A tyrosine on one of the target's helices, offering both an aromatic face and a hydroxyl group, is the most distinctive residue of this site. The target is a carboxymuconolactone decarboxylase-like domain-containing protein from Alphaproteobacteria, and the binder is an 85-residue helical minibinder. All structures and effects on binding here are computed, not measured.

Target sequence: MVAVDLGRYILKFSYGDVFSTPGLDIKSRELASVAALTARGTMAHEMPLKVHVQGALNTGATRQEVSEAILHMLPYAGFSRVQSAMALAGEVFSQQ

Starting binder: NMTPKEKKQLIELLREFIDNPDIPLGKKHAKEIQKIIKEIEKAKDEKEIFKKVYDALNKAIGEGTIIGHPILNLVALFSGDVLFF

Backbone model:
Amino acid sequence: MVAVDLGRYILKFSYGDVFSTPGLDIKSRELASVAALTARGTMAHEMPLKVHVQGALNTGATRQEVSEAILHMLPYAGFSRVQSAMALAGEVFSQQ
Amino acid sequence: NMTPKEKKQLIELLREFIDNPDIPLGKKHAKEIQKIIKEIEKAKDEKEIFKKVYDALNKAIGEGTIIGHPILNLVALFSGDVLFF
């Protein structure tokens, strides 16, 4: 079925290829994901940002590092997207 | 909504992931995915599956986001929800 085939691609591509390359450490990958999702916007779907905020914390990022990765998107994405992402990160921080 | 058939397909795919020779998980990660399968089997509906998988990944896996991200995307895919890319 199409869903099973897509699921195999998700597991193999994400785990096998993207997250396993040798140059970028796991913490940095999570912070990059947080930044990308901040810039994309979180209005329609909040959970992807929260998942990666938690992932950054689980792999050794501090709350300040997460907050600064979000803030760093101001020149690219503007205040509204940064403010929304910061609020969601705050929710994750309060649940630690 | 995830049907009983889709739930079984999700579990089968996770078991194939554990056994995949192209993705050497190691015993620790394989055990963690087996725990996730058990949580999926216990869950009553798709919201409970997502919550149990998310909670288990946050508690059990120190680097859970490497494995957790693909697993959460599988749950979202079979639930008809938004992928976490």
């Amino acid at each position: 079925m199409v869903a099973v085939d897509l699921g195999r691609y998700i597991l193999k591509f994400s785990y096998g290829d993207v997250f396993s390359t040798p140059g970028l450490d796991i913490k940095s990958r999570e912070l990059a994901s947080v930044a990308a999702l901040t810039a994309r916007g979180t209005m329609a779907h909040e959970m992807p940002l929260k998942v990666h905020v938690q992932g950054a914390l689980n792999t050794g990022a501090t709350r300040q590092e997460v907050s600064e990765a979000i803030l760093h998107m101001l020149p690219y994405a503007g205040f509204s997207r940064v403010q929304s992402a910061m609020a969601l990160a705050g929710e994750v921080f309060s649940q630690q | 909504n995830m049907t009983p058939k889709e739930k079984k397909q999700l579990i089968e795919l996770l078991r194939e992931f554990i056994d995949n020779p192209d993705i050497p998980l190691g015993k620790k990660h394989a055990k963690e995915i087996q725990k996730i399968i058990k949580e999926i089997e216990k869950a009553k509906d798709e919201k409970e599956i997502f919550k149990k998988v998310y909670d288990a990944l946050n508690k059990a896996i120190g680097e859970g986001t490497i494995i957790g991200h693909p697993i959460l995307n599988l749950v979202a895919l079979f639930s008809g929800d938004v992928l976490f890319f």

Each round changes binder residues in the best design so far and is compared with that design. The residues they touch belong to the target.

Round 1 changes Leu74 to Phe and Leu77 to Gln in the binder's fourth helix. Leu74 rests on target Gly7 and Leu11, and Leu77 on Leu6. Predicted affinity decreases sharply, and the binder cannot be placed reliably. A ring may crowd the helix at Gly7, while an amide covers a nonpolar patch poorly.

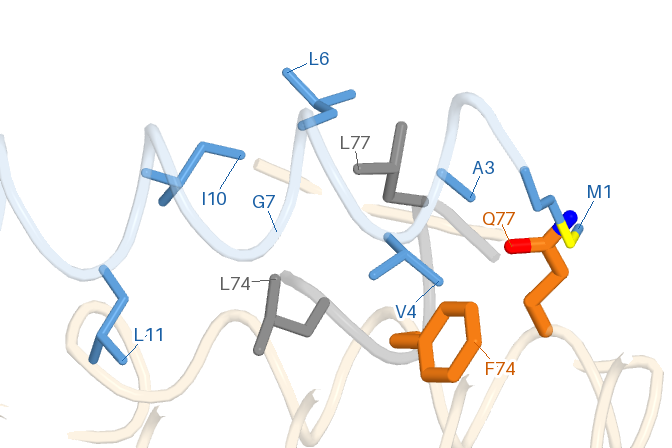
Leu74 to Phe and Leu77 to Gln near target Leu6, Gly7 and Leu11, with old side chains gray, new ones orange and target residues blue. These views use one predicted model apiece and draw its polar contacts as dashes; some don't hold up in repeat predictions, and the text doesn't count them.

Round 2 changes Ile66 to Tyr and Phe85 to Arg. Ile66 touches target Tyr15 and Ile26; the terminal Phe85 touches Ile10 and bonds to Arg40 through its backbone. The modelled interaction gets weaker, with no dependable pose. Extra bulk at 66 or positive charge near Arg40 could be responsible.

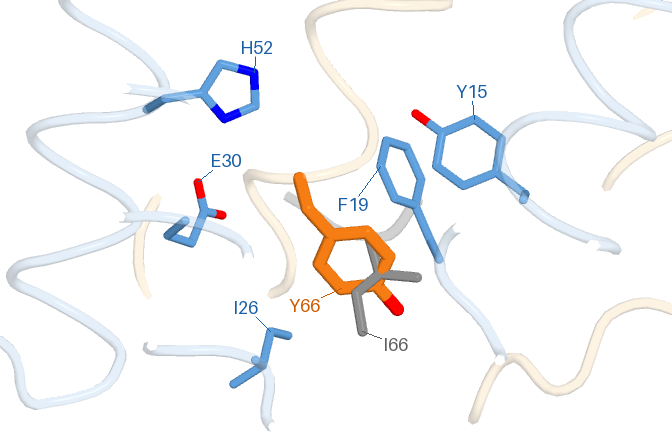
Ile66 to Tyr, with target Tyr15, Phe19 and Ile26.

In round 3, Gly62 goes to Tyr, Ile66 to Met and Leu72 to Gly. The loop glycine grazes target Asn58 and Thr59, Ile66 meets Tyr15 and Ile26, and Leu72 covers Val51. Computed binding goes down and the placement is uncertain. Glycine at 72 may both remove packing and loosen the helix.

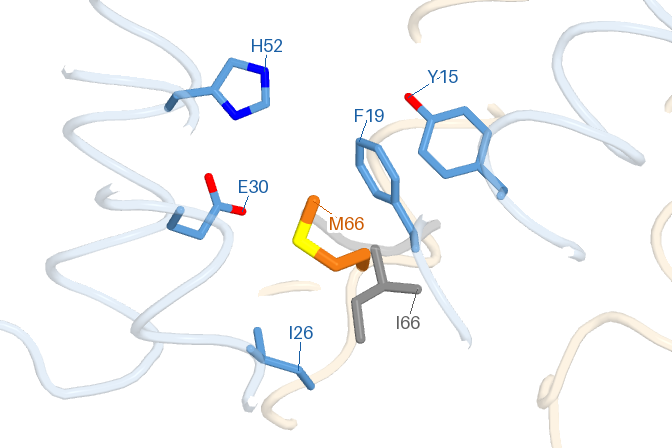
Ile66 to Met, with target Tyr15, Phe19 and Ile26.

Round 4 pairs Leu72 to Glu, over target Val51, with Val82 to Ile, in the tail against His45. The pair is predicted to be deleterious, and no clear pose emerges. A carboxylate is probably a poor neighbour for valine.

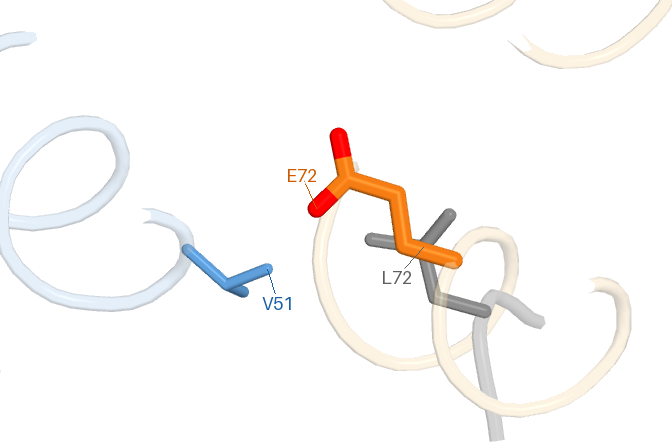
Leu72 to Glu, with target Val51.

Round 5 changes Leu57 to Phe and Phe84 to Val. Leu57, in the third helix, has no lasting contact, while Phe84 lies on target Met47 and Pro48. Predicted affinity increases, and both changes are kept. Phe57 reaches Val51 and Gln54 and makes a backbone hydrogen bond to Asn58; Val84 touches Val51 and makes one to His52. Target Tyr15 trades binder residues 17, 23 and 25 for His69, Asn73 and Phe85. Shifting bulk from tail to helix may let the binder seat better.

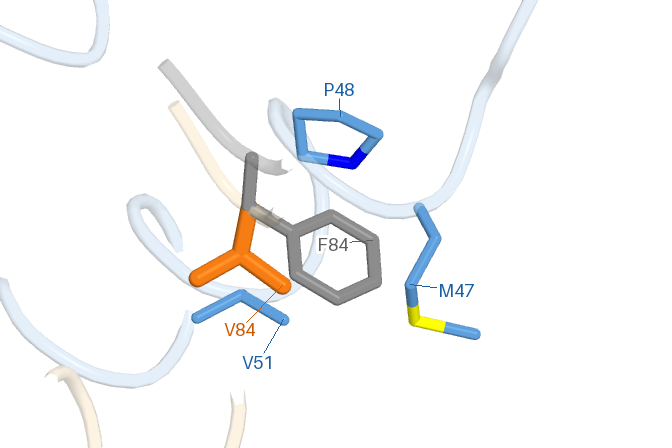
Phe84 to Val, with target Met47, Pro48 and Val51.

Round 6 changes Leu13 to Phe, Asp22 to Glu and Ile61 to Ala. Leu13, in the first helix, sits on target Gly7, Arg8 and Leu11; the two loop residues only brush Gly16 and Asn58, respectively. This design is predicted to bind much worse and has no trustworthy pose. The ring may be too large where the helices approach.

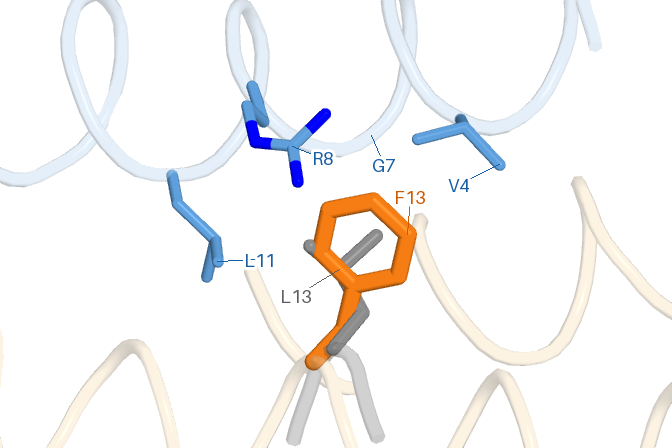
Leu13 to Phe, with target Gly7, Arg8 and Leu11.

Round 7 tries Pro70 to Asp, against target Tyr15, and Leu77 to Gln, against Ala3 and Leu6. Computed binding goes down, leaving the arrangement unresolved. Both put polar groups on nonpolar contacts, probably at a cost in lost hydration.

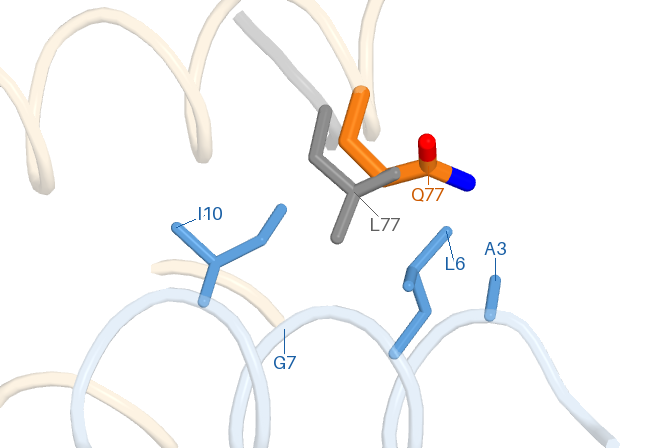
Leu77 to Gln, with target Ala3 and Leu6.

Round 8 changes Ile23 to Phe, Asn58 to Val and Phe78 to Asn. Ile23 touches target Leu11, Lys12 and Gly16, the binder's Asn58 touches Gln54, and Phe78 covers Ala3 and Val4. The modelled interaction gets far weaker. Without a reliable pose the cause is open, though losing the ring at 78 is plausible.

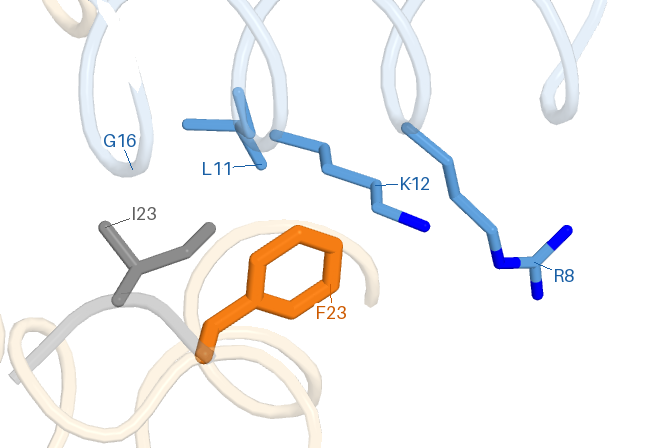
Ile23 to Phe, with target Leu11, Lys12 and Gly16.

Round 9 alters the tail with Val82 to Ala, beside target His45, and Leu83 to Met, beside Ile10. Predicted affinity decreases. Both keep their partners, while binder Phe57 gains Gly55 and Asn73 loses Ile10. These small shifts do not clearly explain the result.

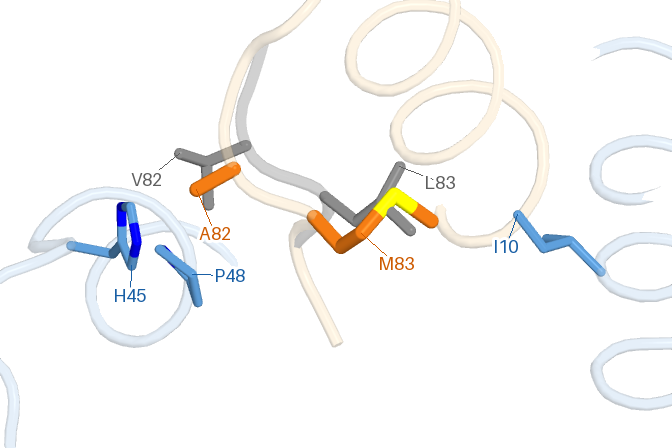
Val82 to Ala and Leu83 to Met, with target Ile10 and His45.

In round 10, Phe17 to Thr replaces a contact with target Leu11, and Leu77 to Thr one with Ala3 and Leu6. The design is predicted to bind worse. Thr77 keeps its partners, but Thr17 hardly reaches Leu11, and target Tyr15 loses binder His69, Asn73 and Phe85. Threonine is probably too short and polar to give the same cover.

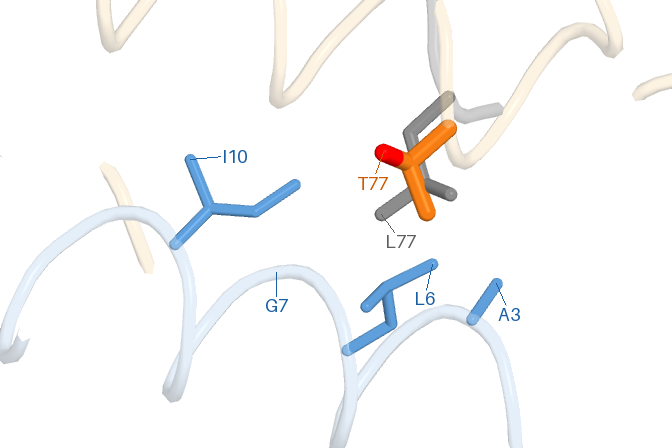
Leu77 to Thr, with target Ala3 and Leu6.

Round 11 changes Leu13 to Met, over target Gly7, Arg8 and Leu11, and Phe85 to Leu, over Ile10, Ser14 and Tyr15. Computed binding goes down. Met13 adds Val4, but Leu85 retains only the backbone bond to Arg40, and binder Asn73 loses its hydrogen bond to Tyr15. The terminal ring seems to fill space that leucine cannot.

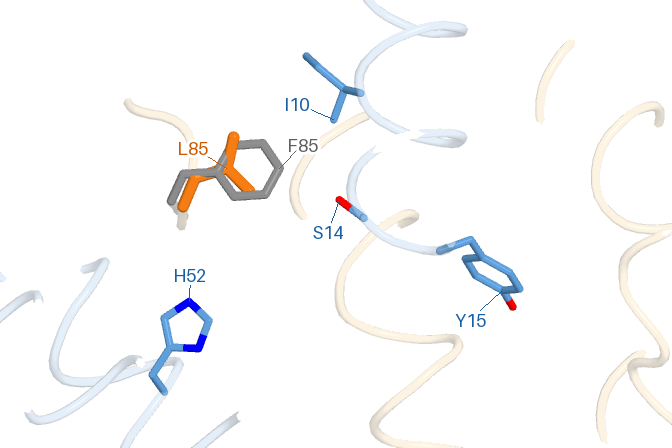
Phe85 to Leu, with target Ile10, Ser14 and Tyr15.

Round 12 changes Ile23 to Met and Val82 to Glu. Ile23 lies on target Leu11, Lys12 and Gly16, and Val82 on His45. The pair is predicted to be beneficial and is carried forward. Met23 keeps Leu11 and Lys12, while Glu82 both leans on His45 and hydrogen bonds to it. That bond, unavailable to valine, isoleucine or alanine, may explain the gain, although Met23 could contribute.

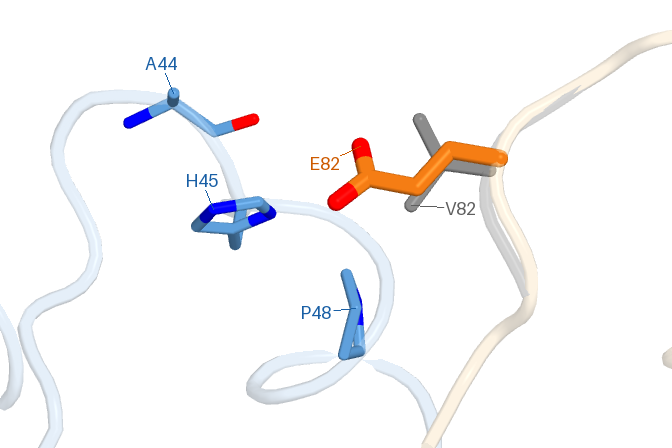
Val82 to Glu, with target His45.

Round 13 changes Glu16 to Phe and Pro70 to Arg. Glu16 forms a salt bridge with target Arg8, and Pro70 rests on Tyr15. Predicted affinity decreases steeply, and the pose is uncertain. Phenylalanine cannot pair with a charge, and arginine may not fit at 70.

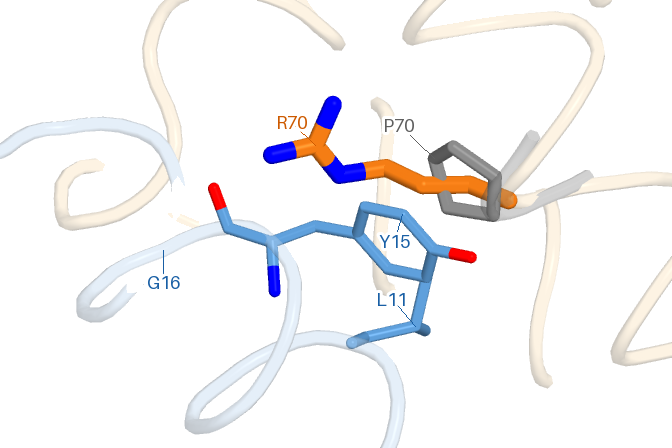
Pro70 to Arg, with target Leu11 and Tyr15.

Round 14 changes Ile66 to Val, Pro70 to Ala and Val84 to Ile. Ile66 touches target Phe19 and Ile26, Pro70 touches Tyr15, and Val84 touches Met47 and Val51, with a backbone bond to His52. The modelled interaction gets stronger, so all three stay. Val66 meets Ser14, Val18 and Ile26, Ala70 makes only light contact, and Ile84 sits on Pro48 and Val51, keeping the bond. Binder Met23 and Pro24 engage Tyr15 and Glu63 reaches Phe19, though backbone bonds to target Asn58 are lost. Smaller residues may let the fourth helix settle closer.

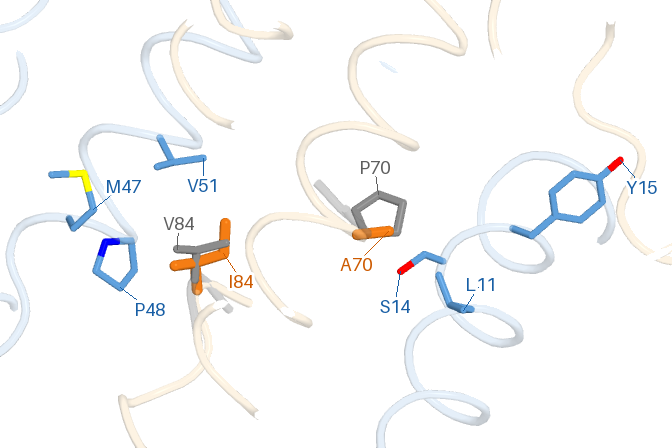
Val84 to Ile and Pro70 to Ala, with target Tyr15, Pro48 and Val51.

Round 15 tries Glu63 to Phe, against target Phe19, and Phe85 to Arg, against Ile10 and Phe13. Computed binding goes down markedly, with no secure placement. As in round 2, a charge at 85 may be unwelcome among nonpolar neighbours.

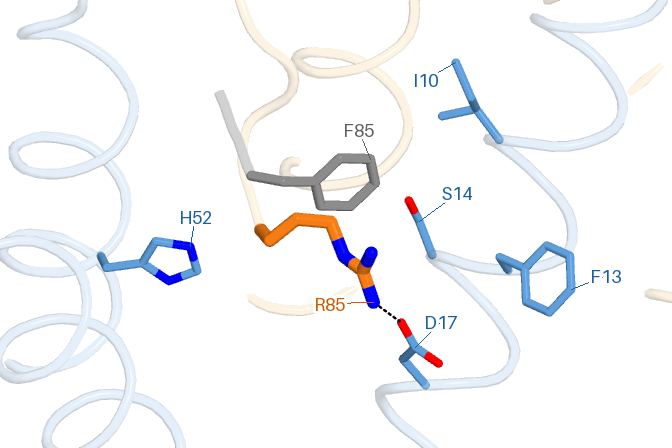
Phe85 to Arg, with target Ile10, Phe13 and Ser14.

Round 16 changes Leu13 to Lys, over target Gly7, and Tyr54 to Ala, which replaces a glancing contact with Val51. The design is predicted to bind far worse. Lys13 shifts to Leu11, Ala54 holds no contact, binder Gln9 leaves Val4, and the Glu16 salt bridge disappears. Repulsion between lysine and target Arg8 may displace the first helix.

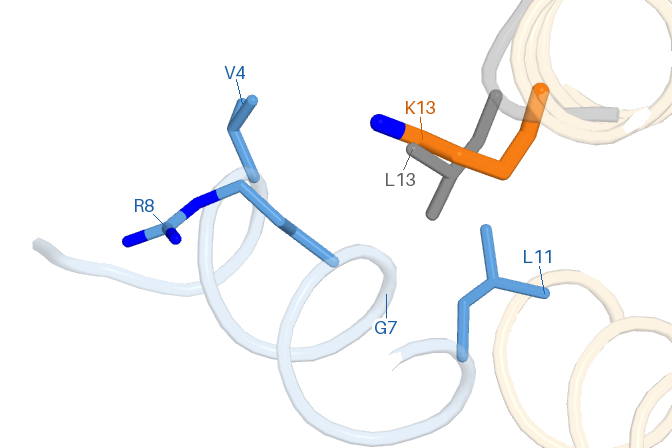
Leu13 to Lys, with target Gly7, Arg8 and Leu11.

In round 17, Tyr54 goes to Lys and Glu63 to Thr; the first skims target Val51 and the second lies on Phe19. Predicted affinity decreases. Lys54 brushes Met47, Thr63 stays on Phe19, and binder Phe17 gains Tyr15. The contacts offer no clear reason.

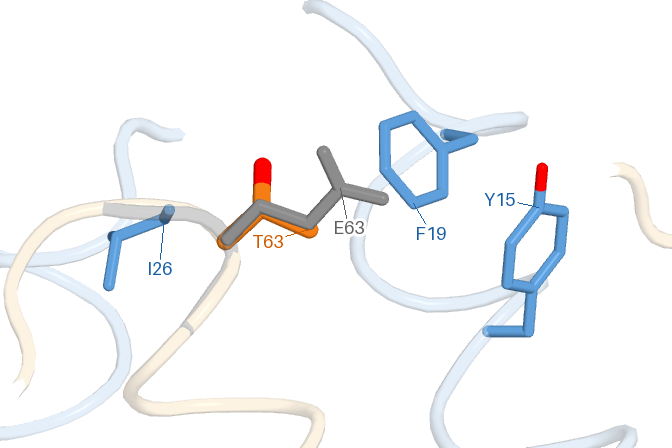
Glu63 to Thr, with target Phe19.

Round 18 combines Leu13 to Phe, on target Gly7, with Asn73 to Met, on Ile10. The combination is predicted to be strongly deleterious and gives no reliable pose. Crowding at 13 would fit round 6 too, though neither round isolates it.

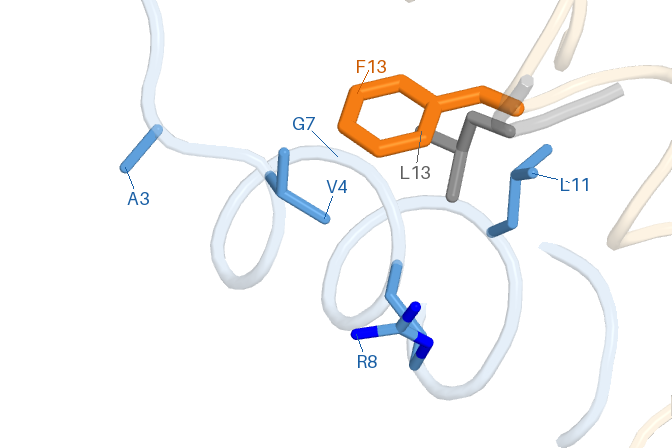
Leu13 to Phe, with target Val4, Gly7 and Leu11.

Round 19 changes Glu6 to Asp and Ala60 to Ser. Glu6 has no persistent contact, and Ala60, in a loop, bonds to target Asn58 through its backbone. Computed binding goes up, and both are kept. Asp6 stays clear of the target, while Ser60 adds a side-chain hydrogen bond to Asn58, which binder Phe57 and Thr65 now also bond to. This network probably outweighs the lost contacts of binder His69 with Glu30 and His52, and of Ile84 with His52.

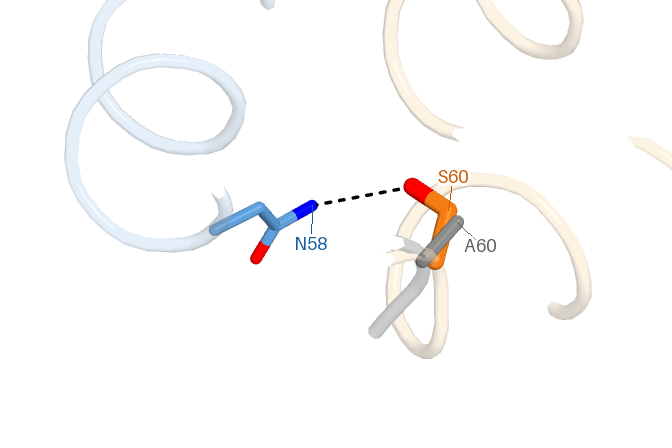
Ala60 to Ser, with target Asn58.

The best design overall carries the changes from rounds 5, 12, 14 and 19. It is predicted to bind far better than the start, with a confidently modelled interface.

Final binder: NMTPKDKKQLIELLREFIDNPDMPLGKKHAKEIQKIIKEIEKAKDEKEIFKKVYDAFNKSIGEGTVIGHAILNLVALFSGDELIF

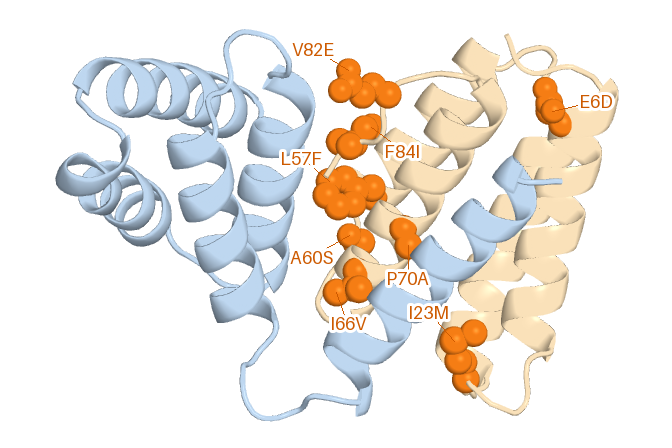
The final complex, with the target pale blue, the binder pale orange and side chains that differ from the start as orange spheres.

The predictions favor a nonpolar core over the target's Ala3 to Leu11 stretch: binder leucines at 13, 74, 77 and 83, and phenylalanines at 17, 78 and 85. They favor Met23 and its loop against target Tyr15, small side chains at 66 and 70, a ring at 57 by Val51, and a branched aliphatic residue at 84. Around this core they favor matched polar partners, with Glu16 for target Arg8, Glu82 for His45, and Ser60 and Thr65 for Asn58.

The predictions disfavor rings at 13 and 74 facing target Gly7, longer side chains at 66, charges at 13, 70, 72 or 85, and polar replacements at 17, 77 or 78. Because every round combines changes, each preference at a single position remains an inference.